Mutating a minibinder against a C-type lectin domain-containing protein

The target, a C-type lectin domain-containing protein from pufferfish (Tetraodontidae), possibly one domain of it: ASLQQEKDQLQASYDSLKFSCPFEGWVYFGGNFYQVSSTKKSWGESRRDCQQKGADLLIINSREEQVFANQFKKYMWIGLTDVATDGVWKWVDGTKVSTSFPSYWSSGEPNGKKSENCADIKNHGTELSWNDESCSISLFWICEKLVQSCKKQ

The starting binder, 80 residues long: MSLYPFSPEAIEEMKKIKKELVKKDKKYREADSVVFIYDLKKGKLKIMPFNPEKDEEKLLKYLEKNRGKVAMRVFRKDEN

Computed backbone of the complex, before any changes:
């Protein structure tokens, strides 16, 4: 009974985090909430941190979102990786970057190195600011949560 | 700057404004949080007290109505 009550309470807390709107400490823009980290982690650890908040790493769906993300002026992991198949970049929702509207790779990026399988915003002074990096290095990161996903159902 | 509430400098300025409002104004002292809403076209800032349990639904409706026109940042009253 005590273990079942604790298990139920943990599940409720998890659901609350997943289905709540994160006002405090987040920025709202264009129908989504965003949070840039105050610390640095690997790509995988960064993604897990976002997921624990009911969010995921940023998926860039529009020019407006790309310009917005650059304004944070930090080297930040985004939700783009080619780990599954080298050279085939996919967003964390599984869609290919080639099916997205224009990509925002910096000049000469991705540079094709096998060990650089994760994408970050690095050259934030220009619109074309994506860079490929080793997934193991520690960078800031940006989480995204859709307002639609945080409304009570 | 092109999108006011997103730079580190803008965030620090907002925190200073928040501290002054809490110091000077009972509505902010009694609130849980302070909302900063930035009009993306006019570059103007709207500031209001915020109590999540009371005001959340109204704020979400406002954001939906003004999608693409505003950005927003919320600070806890005692956030440094």

The site on the target includes loop residues C21, F23, E24, G25, G30 and G31, strand residues V27, Y28 and F29, and helix residues F68, Q71 and F72. The binder meets it mainly with helix 3, strand 3 and an N-terminal loop. All structures here are computed, and each outcome is a prediction from the modelled interface, not a measurement.

Each mutant is made from the running best and compared with it. Mutations always refer to the binder.

1. In helix 3, E56 rests on the target's F23 and E64 grazes its V147. If E56L and E64R were adopted together, would they be worth keeping? No, predicted binding declines sharply. L56 touches target C21 instead, and R64 finds no steady partner. The binder's L60 loses target F23, its S33 loses a hydrogen bond to target E24, and its E79 approaches that like charge. These disturbances may explain the drop.

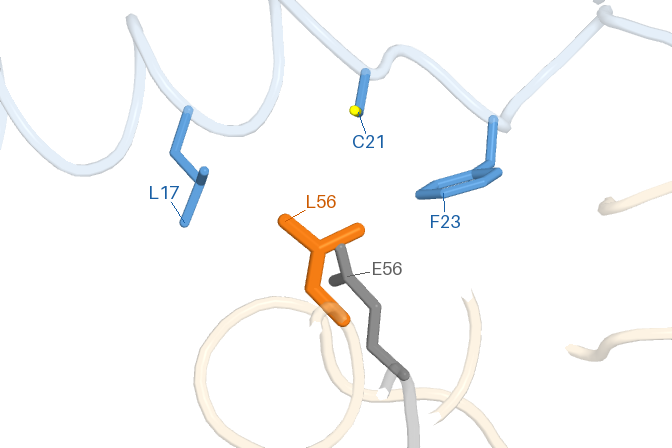
E56L near target L17, C21 and F23, with the old side chain gray, the new one orange and target residues blue. In every panel, a dashed line is a polar contact in that particular model; the description keeps to bonds found in a majority of the models.

2. Loop residue R67 brushes target Y28, G30 and G31, while A71 in strand 3 hardly reaches target Y28 and F29. True or false: R67K with A71I makes a weaker binder. False, it is predicted to be stronger and becomes the running best. K67 settles against target G30, and I71 reaches target F68. The larger hydrophobic side chain plausibly fills space that alanine leaves empty, though neither mutation can be credited alone.

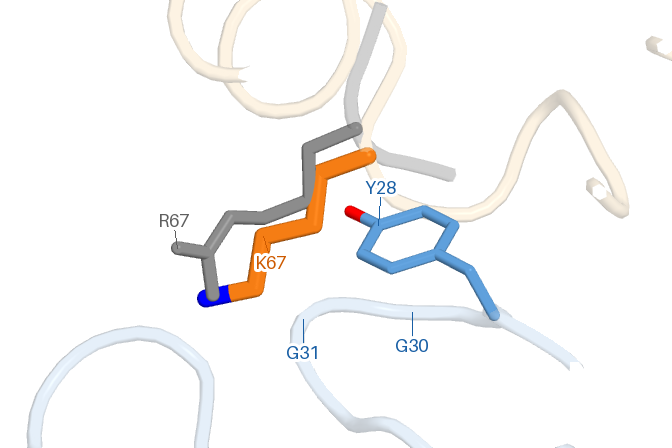
R67K beside target Y28, G30 and G31.

3. Y4, in the N-terminal loop, lies against target F68 and Q71. Could Y4F give a tighter hold? No, the modelled hold is looser. F4 keeps no steady contact, so the tyrosine hydroxyl may help position the ring, at least in this version of the loop.

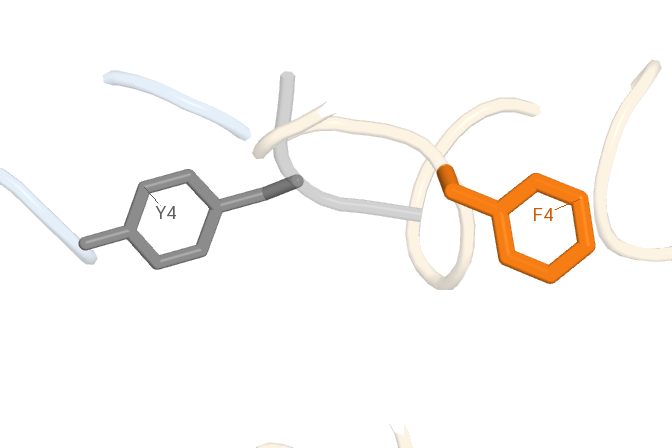
Y4F, with the old binder laid onto the new pose and no target residue close enough to draw.

4. In strand 3, V70 grazes target Y28 and F29, while V74 contacts target F23 and E24 and shares a backbone hydrogen bond with target G25. Consider V70N with V74L. Does the pair raise, lower or preserve binding? It lowers predicted binding. N70 remains peripheral. L74 keeps the side-chain contacts but loses the backbone bond, and the binder's S33 lets go of target E24. Valine's branched shape favors strands, so replacing it at both positions may unsettle this one.

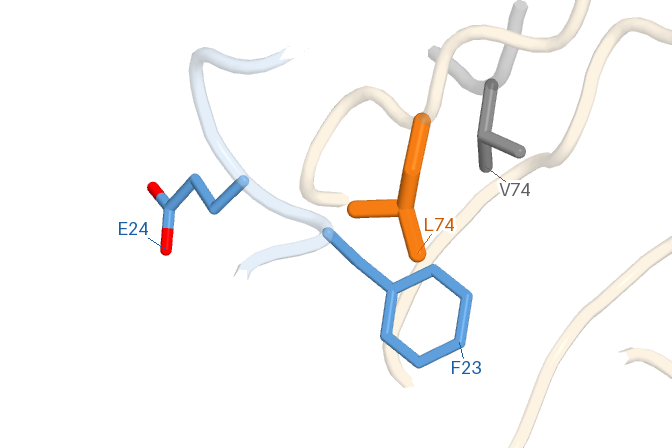
V74L beside target F23 and E24.

5. R76 in strand 3 forms a salt bridge with target E24. Could R76Q weaken the interaction? Yes, the prediction is that it does. Q76 still touches target E24, but a neutral amide cannot pair with its charge, which is the likely cost.

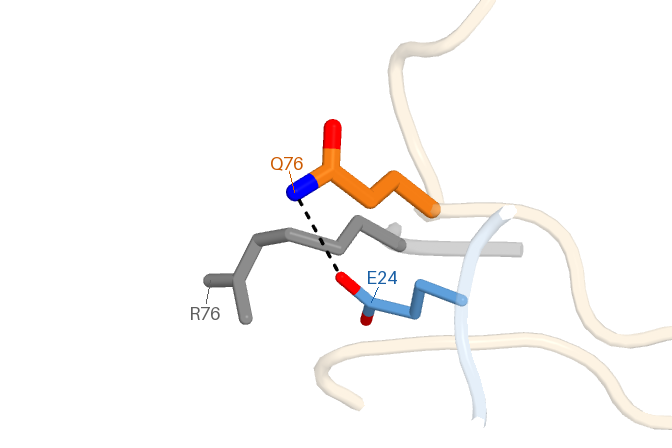
R76Q beside target E24.

6. M72 in strand 3 lies against target F23 and Y28 and pairs its backbone with that of Y28; V74 also contacts target F23 and E24. Would M72N with V74M be worth keeping? No, predicted binding falls steeply, and the binder cannot be placed reliably. With no contacts to trust, one can only suspect that polar asparagine suits these aromatic rings poorly, or that the strand needs its valine.

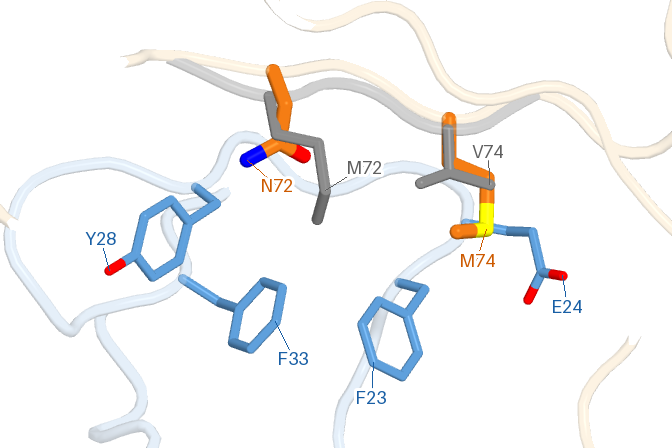
M72N and V74M laid onto the earlier design's pose, with target F23, E24, Y28 and F33.

7. F6, in the N-terminal loop, sits among target V27, F68, Q71 and F72. True or false: F6W makes a weaker binder. True, according to the prediction. W6 gains a hydrogen bond to the backbone of target F68 but loses target V27. The larger ring may be too bulky to sit well in this mostly hydrophobic patch.

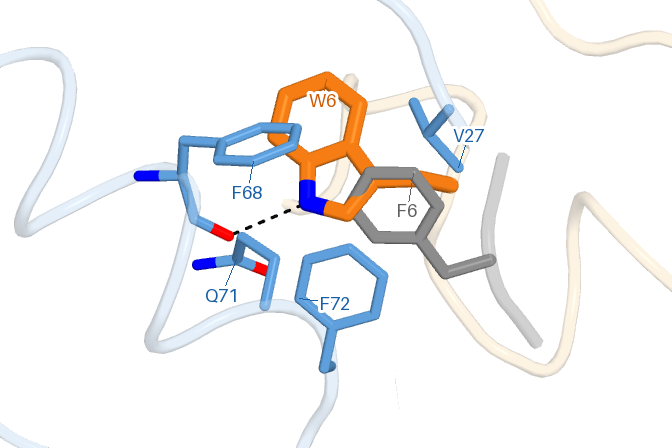
F6W with target V27, F68, Q71 and F72.

8. Loop residue L40 leans on target F29. Could L40N tighten the hold? No, the computed hold loosens. N40 only skims the ring, and a short polar side chain probably covers it less well than leucine.

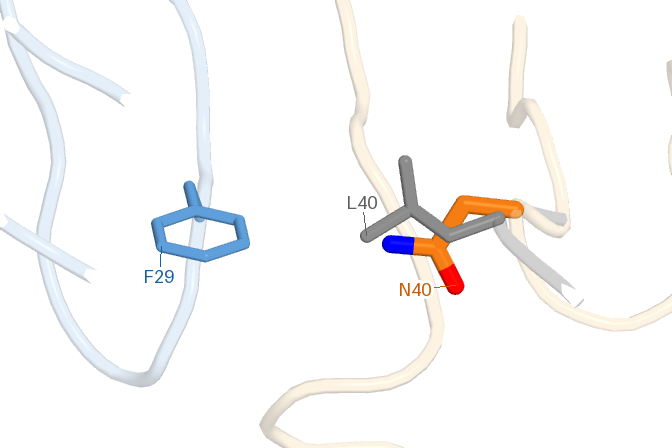
L40N beside target F29.

9. Consider F6L, at the phenylalanine that contacts target V27, F68, Q71 and F72. Does it raise, lower or preserve binding? It raises predicted binding, and this mutant becomes the running best. L6 keeps the same partners, while the binder's I71 gains target F29 and its V74 loses target E24. A smaller, more flexible hydrophobic side chain may fit here more comfortably than a ring.

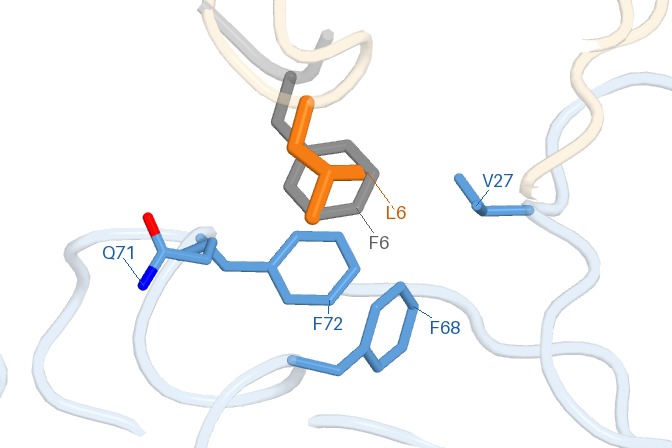
F6L with target V27, F68, Q71 and F72.

10. L63 in helix 3 and M72 in strand 3 both lie against target Y28 and hydrogen-bond to it through backbone atoms; M72 also touches target F23. Could L63M with M72L weaken the interaction? Yes, greatly, in the model. The binder adopts a different pose and both hydrogen bonds vanish. M63 still touches target Y28, but L72 merely grazes target V27. Reshaping both side chains at once seems to disrupt the fit around Y28.

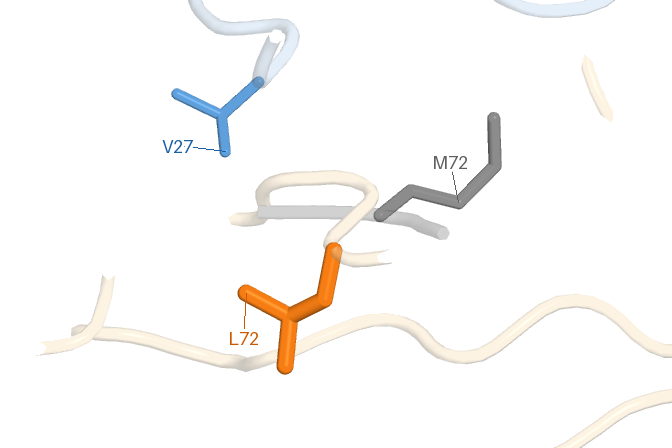
M72L near target V27, with the old binder laid onto the new pose.

11. V70 in strand 3 makes only glancing contact with target Y28 and F29. Would V70R be worth adopting? No, predicted binding declines drastically, and no dependable pose emerges. The valine's faint contacts do not explain this. It may instead support the strand that meets the target.

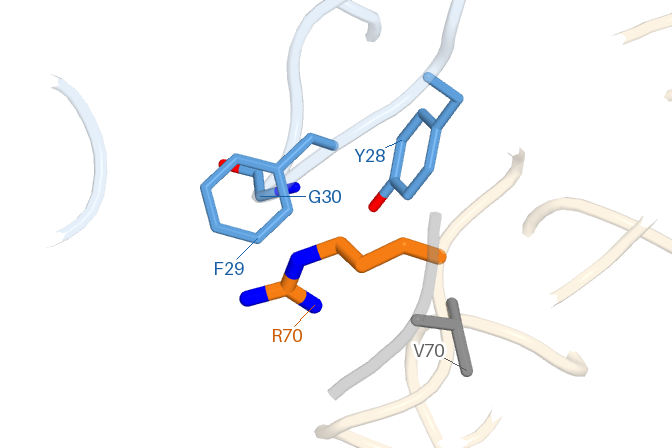
V70R laid onto the earlier design's pose, with target Y28, F29 and G30.

12. E56 touches target F23, and I71 touches target F29 and F68. True or false: E56Y with I71F makes a weaker binder. True, it is predicted to be much weaker. Y56 adds target F19 and a hydrogen bond to the backbone of target C21, and F71 adds target V27. However, the pose shifts and the binder's L60 loses target C21. The added rings may be pushing the binder out of position.

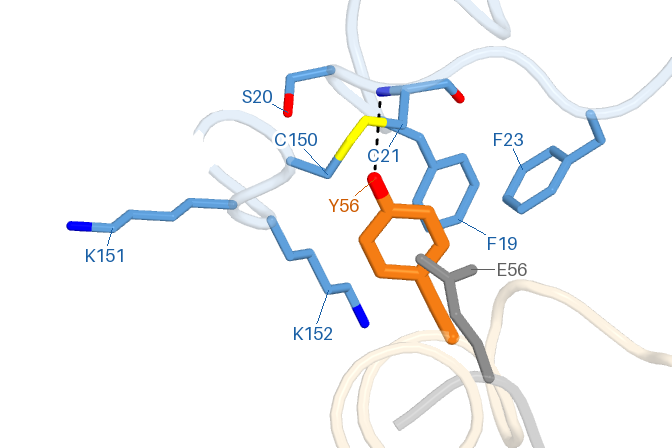
E56Y with target F19, S20, C21, F23, C150, K151 and K152.

13. L6 contacts target V27, F68, Q71 and F72, and K67 rests on target G30 and G31. Could L6F with K67P give a tighter hold? No, the predicted hold is far looser, with no reliable placement. Phenylalanine at position 6 allowed a defined pose earlier, so suspicion falls on proline, which restricts the backbone of the loop before strand 3.

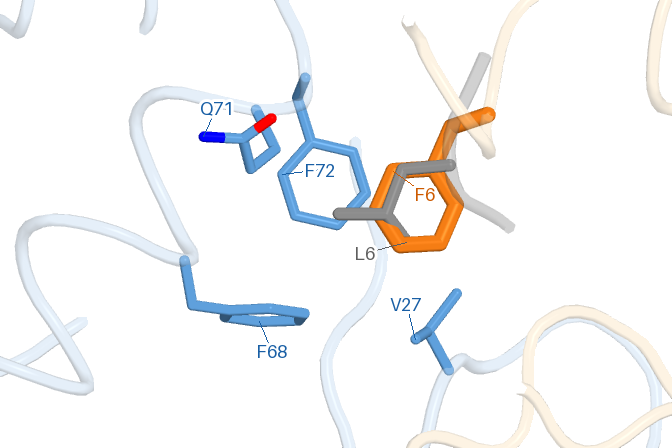
L6F with target V27, F68, Q71 and F72.

14. Consider Y4F again, now that position 6 is leucine and Y4 touches only target Q71. Does it raise, lower or preserve binding? It roughly preserves predicted binding, and the running best stays. F4 keeps the contact with target Q71. Set beside mutant 3, this suggests that the hydroxyl's value depends on its surroundings.

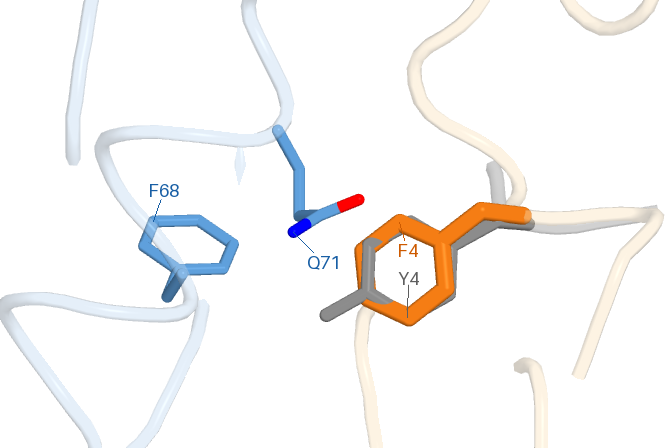
Y4F near target F68 and Q71.

15. L6 sits among target V27, F68, Q71 and F72, while loop residue K42 has no steady target contact. Could L6F with K42E weaken the interaction? Yes, it is expected to. F6 keeps leucine's partners and E42 gains none, while the binder's I71 loses target F29 and its K67 loses target G31. The decline fits the preference for leucine in mutant 9, although the charge reversal may contribute.

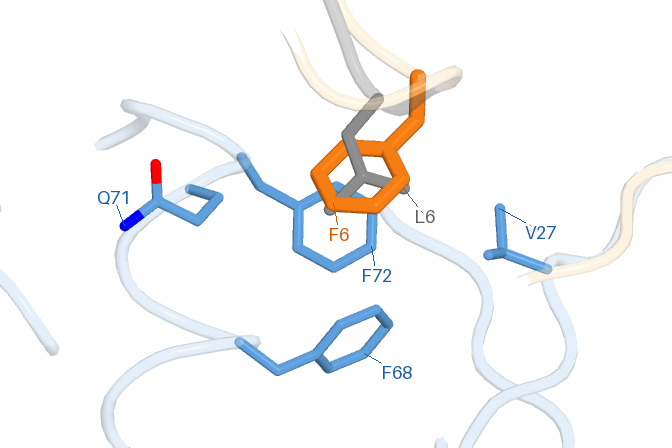
L6F against target V27, F68, Q71 and F72.

16. Neither S7 in the N-terminal loop nor D32 in strand 1 steadily touches the target. Would S7N with D32E be worth keeping? Yes, predicted binding improves, making this the running best. The new residues also stay clear of the target. The binder's V74 regains target E24, while its K67 loses target G31 and its I71 loses target F29. The contacts do not explain the gain; an indirect effect on the neighboring L6 or S33 is possible.

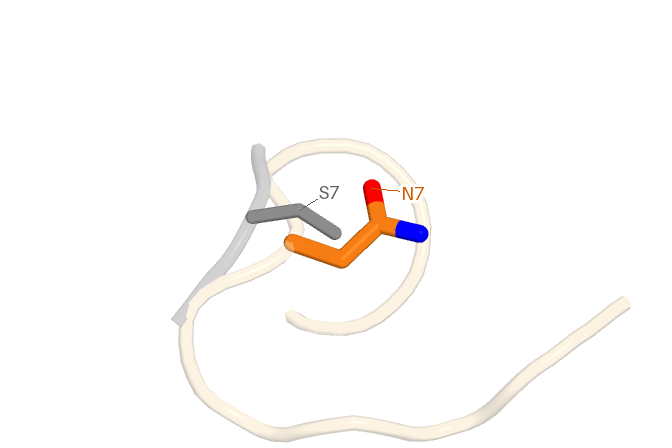
S7N, with no target residue close enough to draw.

17. M72 contacts target F23 and Y28 and pairs with the Y28 backbone; R76 touches target E24, now without a salt bridge. True or false: M72L with R76K makes a weaker binder. False, predicted binding barely shifts, and the running best stays. L72 loses target F23 but keeps Y28 and the backbone bond, and K76 keeps a positive charge beside target E24. Since leucine is tolerated here, the drop in mutant 10 may stem from L63M or from that combination.

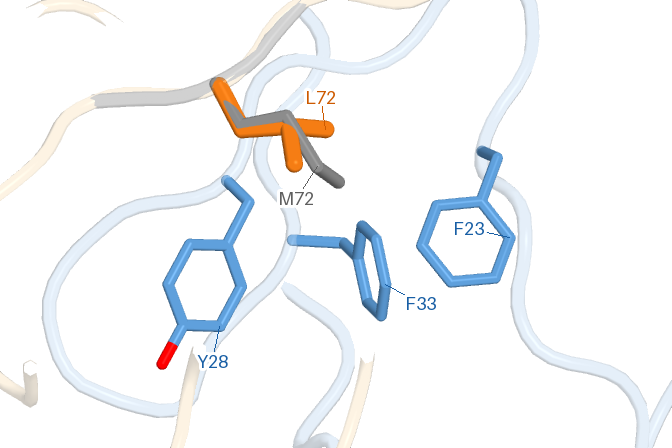
M72L with target F23, Y28 and F33.

18. In strand 3, I71 touches target F68 and R73 touches target V27. Could I71F with R73Q give a tighter hold? No, the modelled hold is much looser. F71 adds target F29 and Q73 keeps target V27, so the contacts do not account for it. Mutant 12 also carries I71F, hinting that the ring is too large, though it never appears alone.

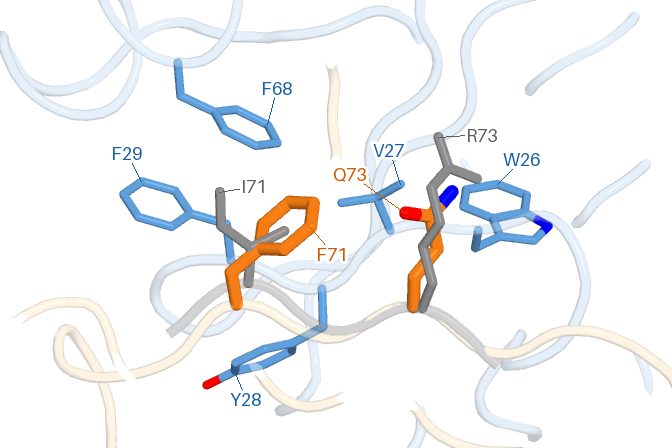
I71F and R73Q with target W26, V27, Y28, F29 and F68.

19. Consider L6F with K67P on the present running best, where L6 contacts target V27, F68, Q71 and F72 and K67 touches target G30. Does the pair raise, lower or preserve binding? It lowers predicted binding severely, again leaving no trustworthy pose. Mutant 15 holds a pose with L6F, so proline remains the likelier cause.

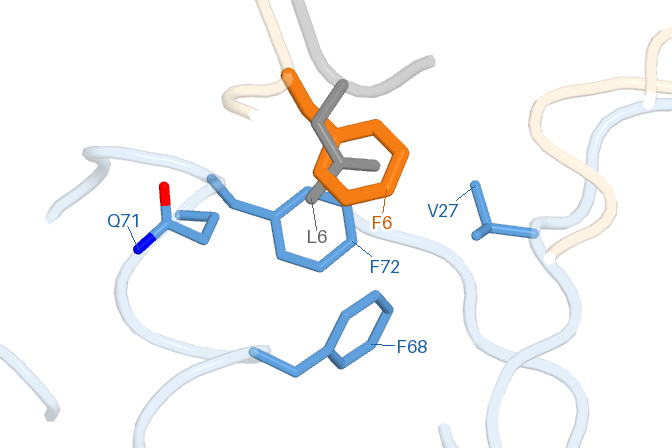
L6F shown with target V27, F68, Q71 and F72.

The best design overall is mutant 16, which carries F6L, S7N, D32E, R67K and A71I. It is predicted to bind far better than the start, and its interface is modelled with confidence.

Its sequence: MSLYPLNPEAIEEMKKIKKELVKKDKKYREAESVVFIYDLKKGKLKIMPFNPEKDEEKLLKYLEKNKGKVIMRVFRKDEN

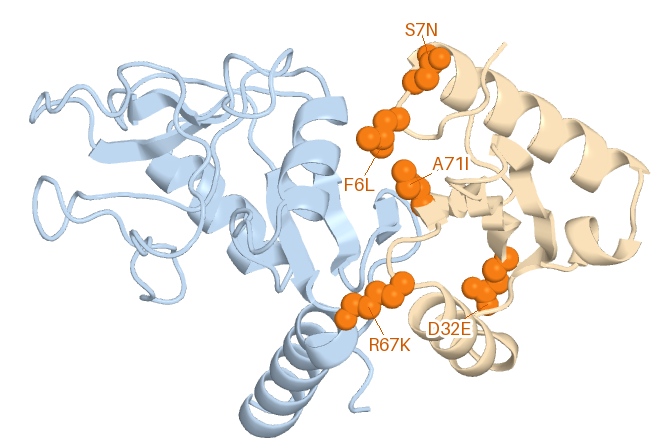
The final complex, with the target pale blue, the binder pale orange and side chains that differ from the start as orange spheres.

What does this target want from a binder? The predictions favor hydrophobic cover for its exposed rings. The binder's F50, L59, L60, M72 and V74 gather around target F23, while L63 and M72 hold target Y28 through both side-chain contact and backbone hydrogen bonds. Position 72 appears to accept methionine or leucine. Leucine does better than either aromatic tried at position 6, and better than asparagine at position 40, against target F29. Isoleucine at 71 and lysine at 67 do well as a pair.

The polar contacts are worth preserving too: a positive side chain at 76 and the S33 hydrogen bond for target E24, and Y4, which hydrogen-bonds to target Q71 in the final model and is the safer choice over phenylalanine.

The predictions disfavor arginine at 70 and a polar residue at 40. With less certainty, because these mutations come in pairs, they also disfavor proline at 67, asparagine at 70 or 72, phenylalanine at 71, and replacing E56, L63 or V74. Extra contacts from bulkier side chains repeatedly fail to improve predicted binding, so fit appears to matter more than size.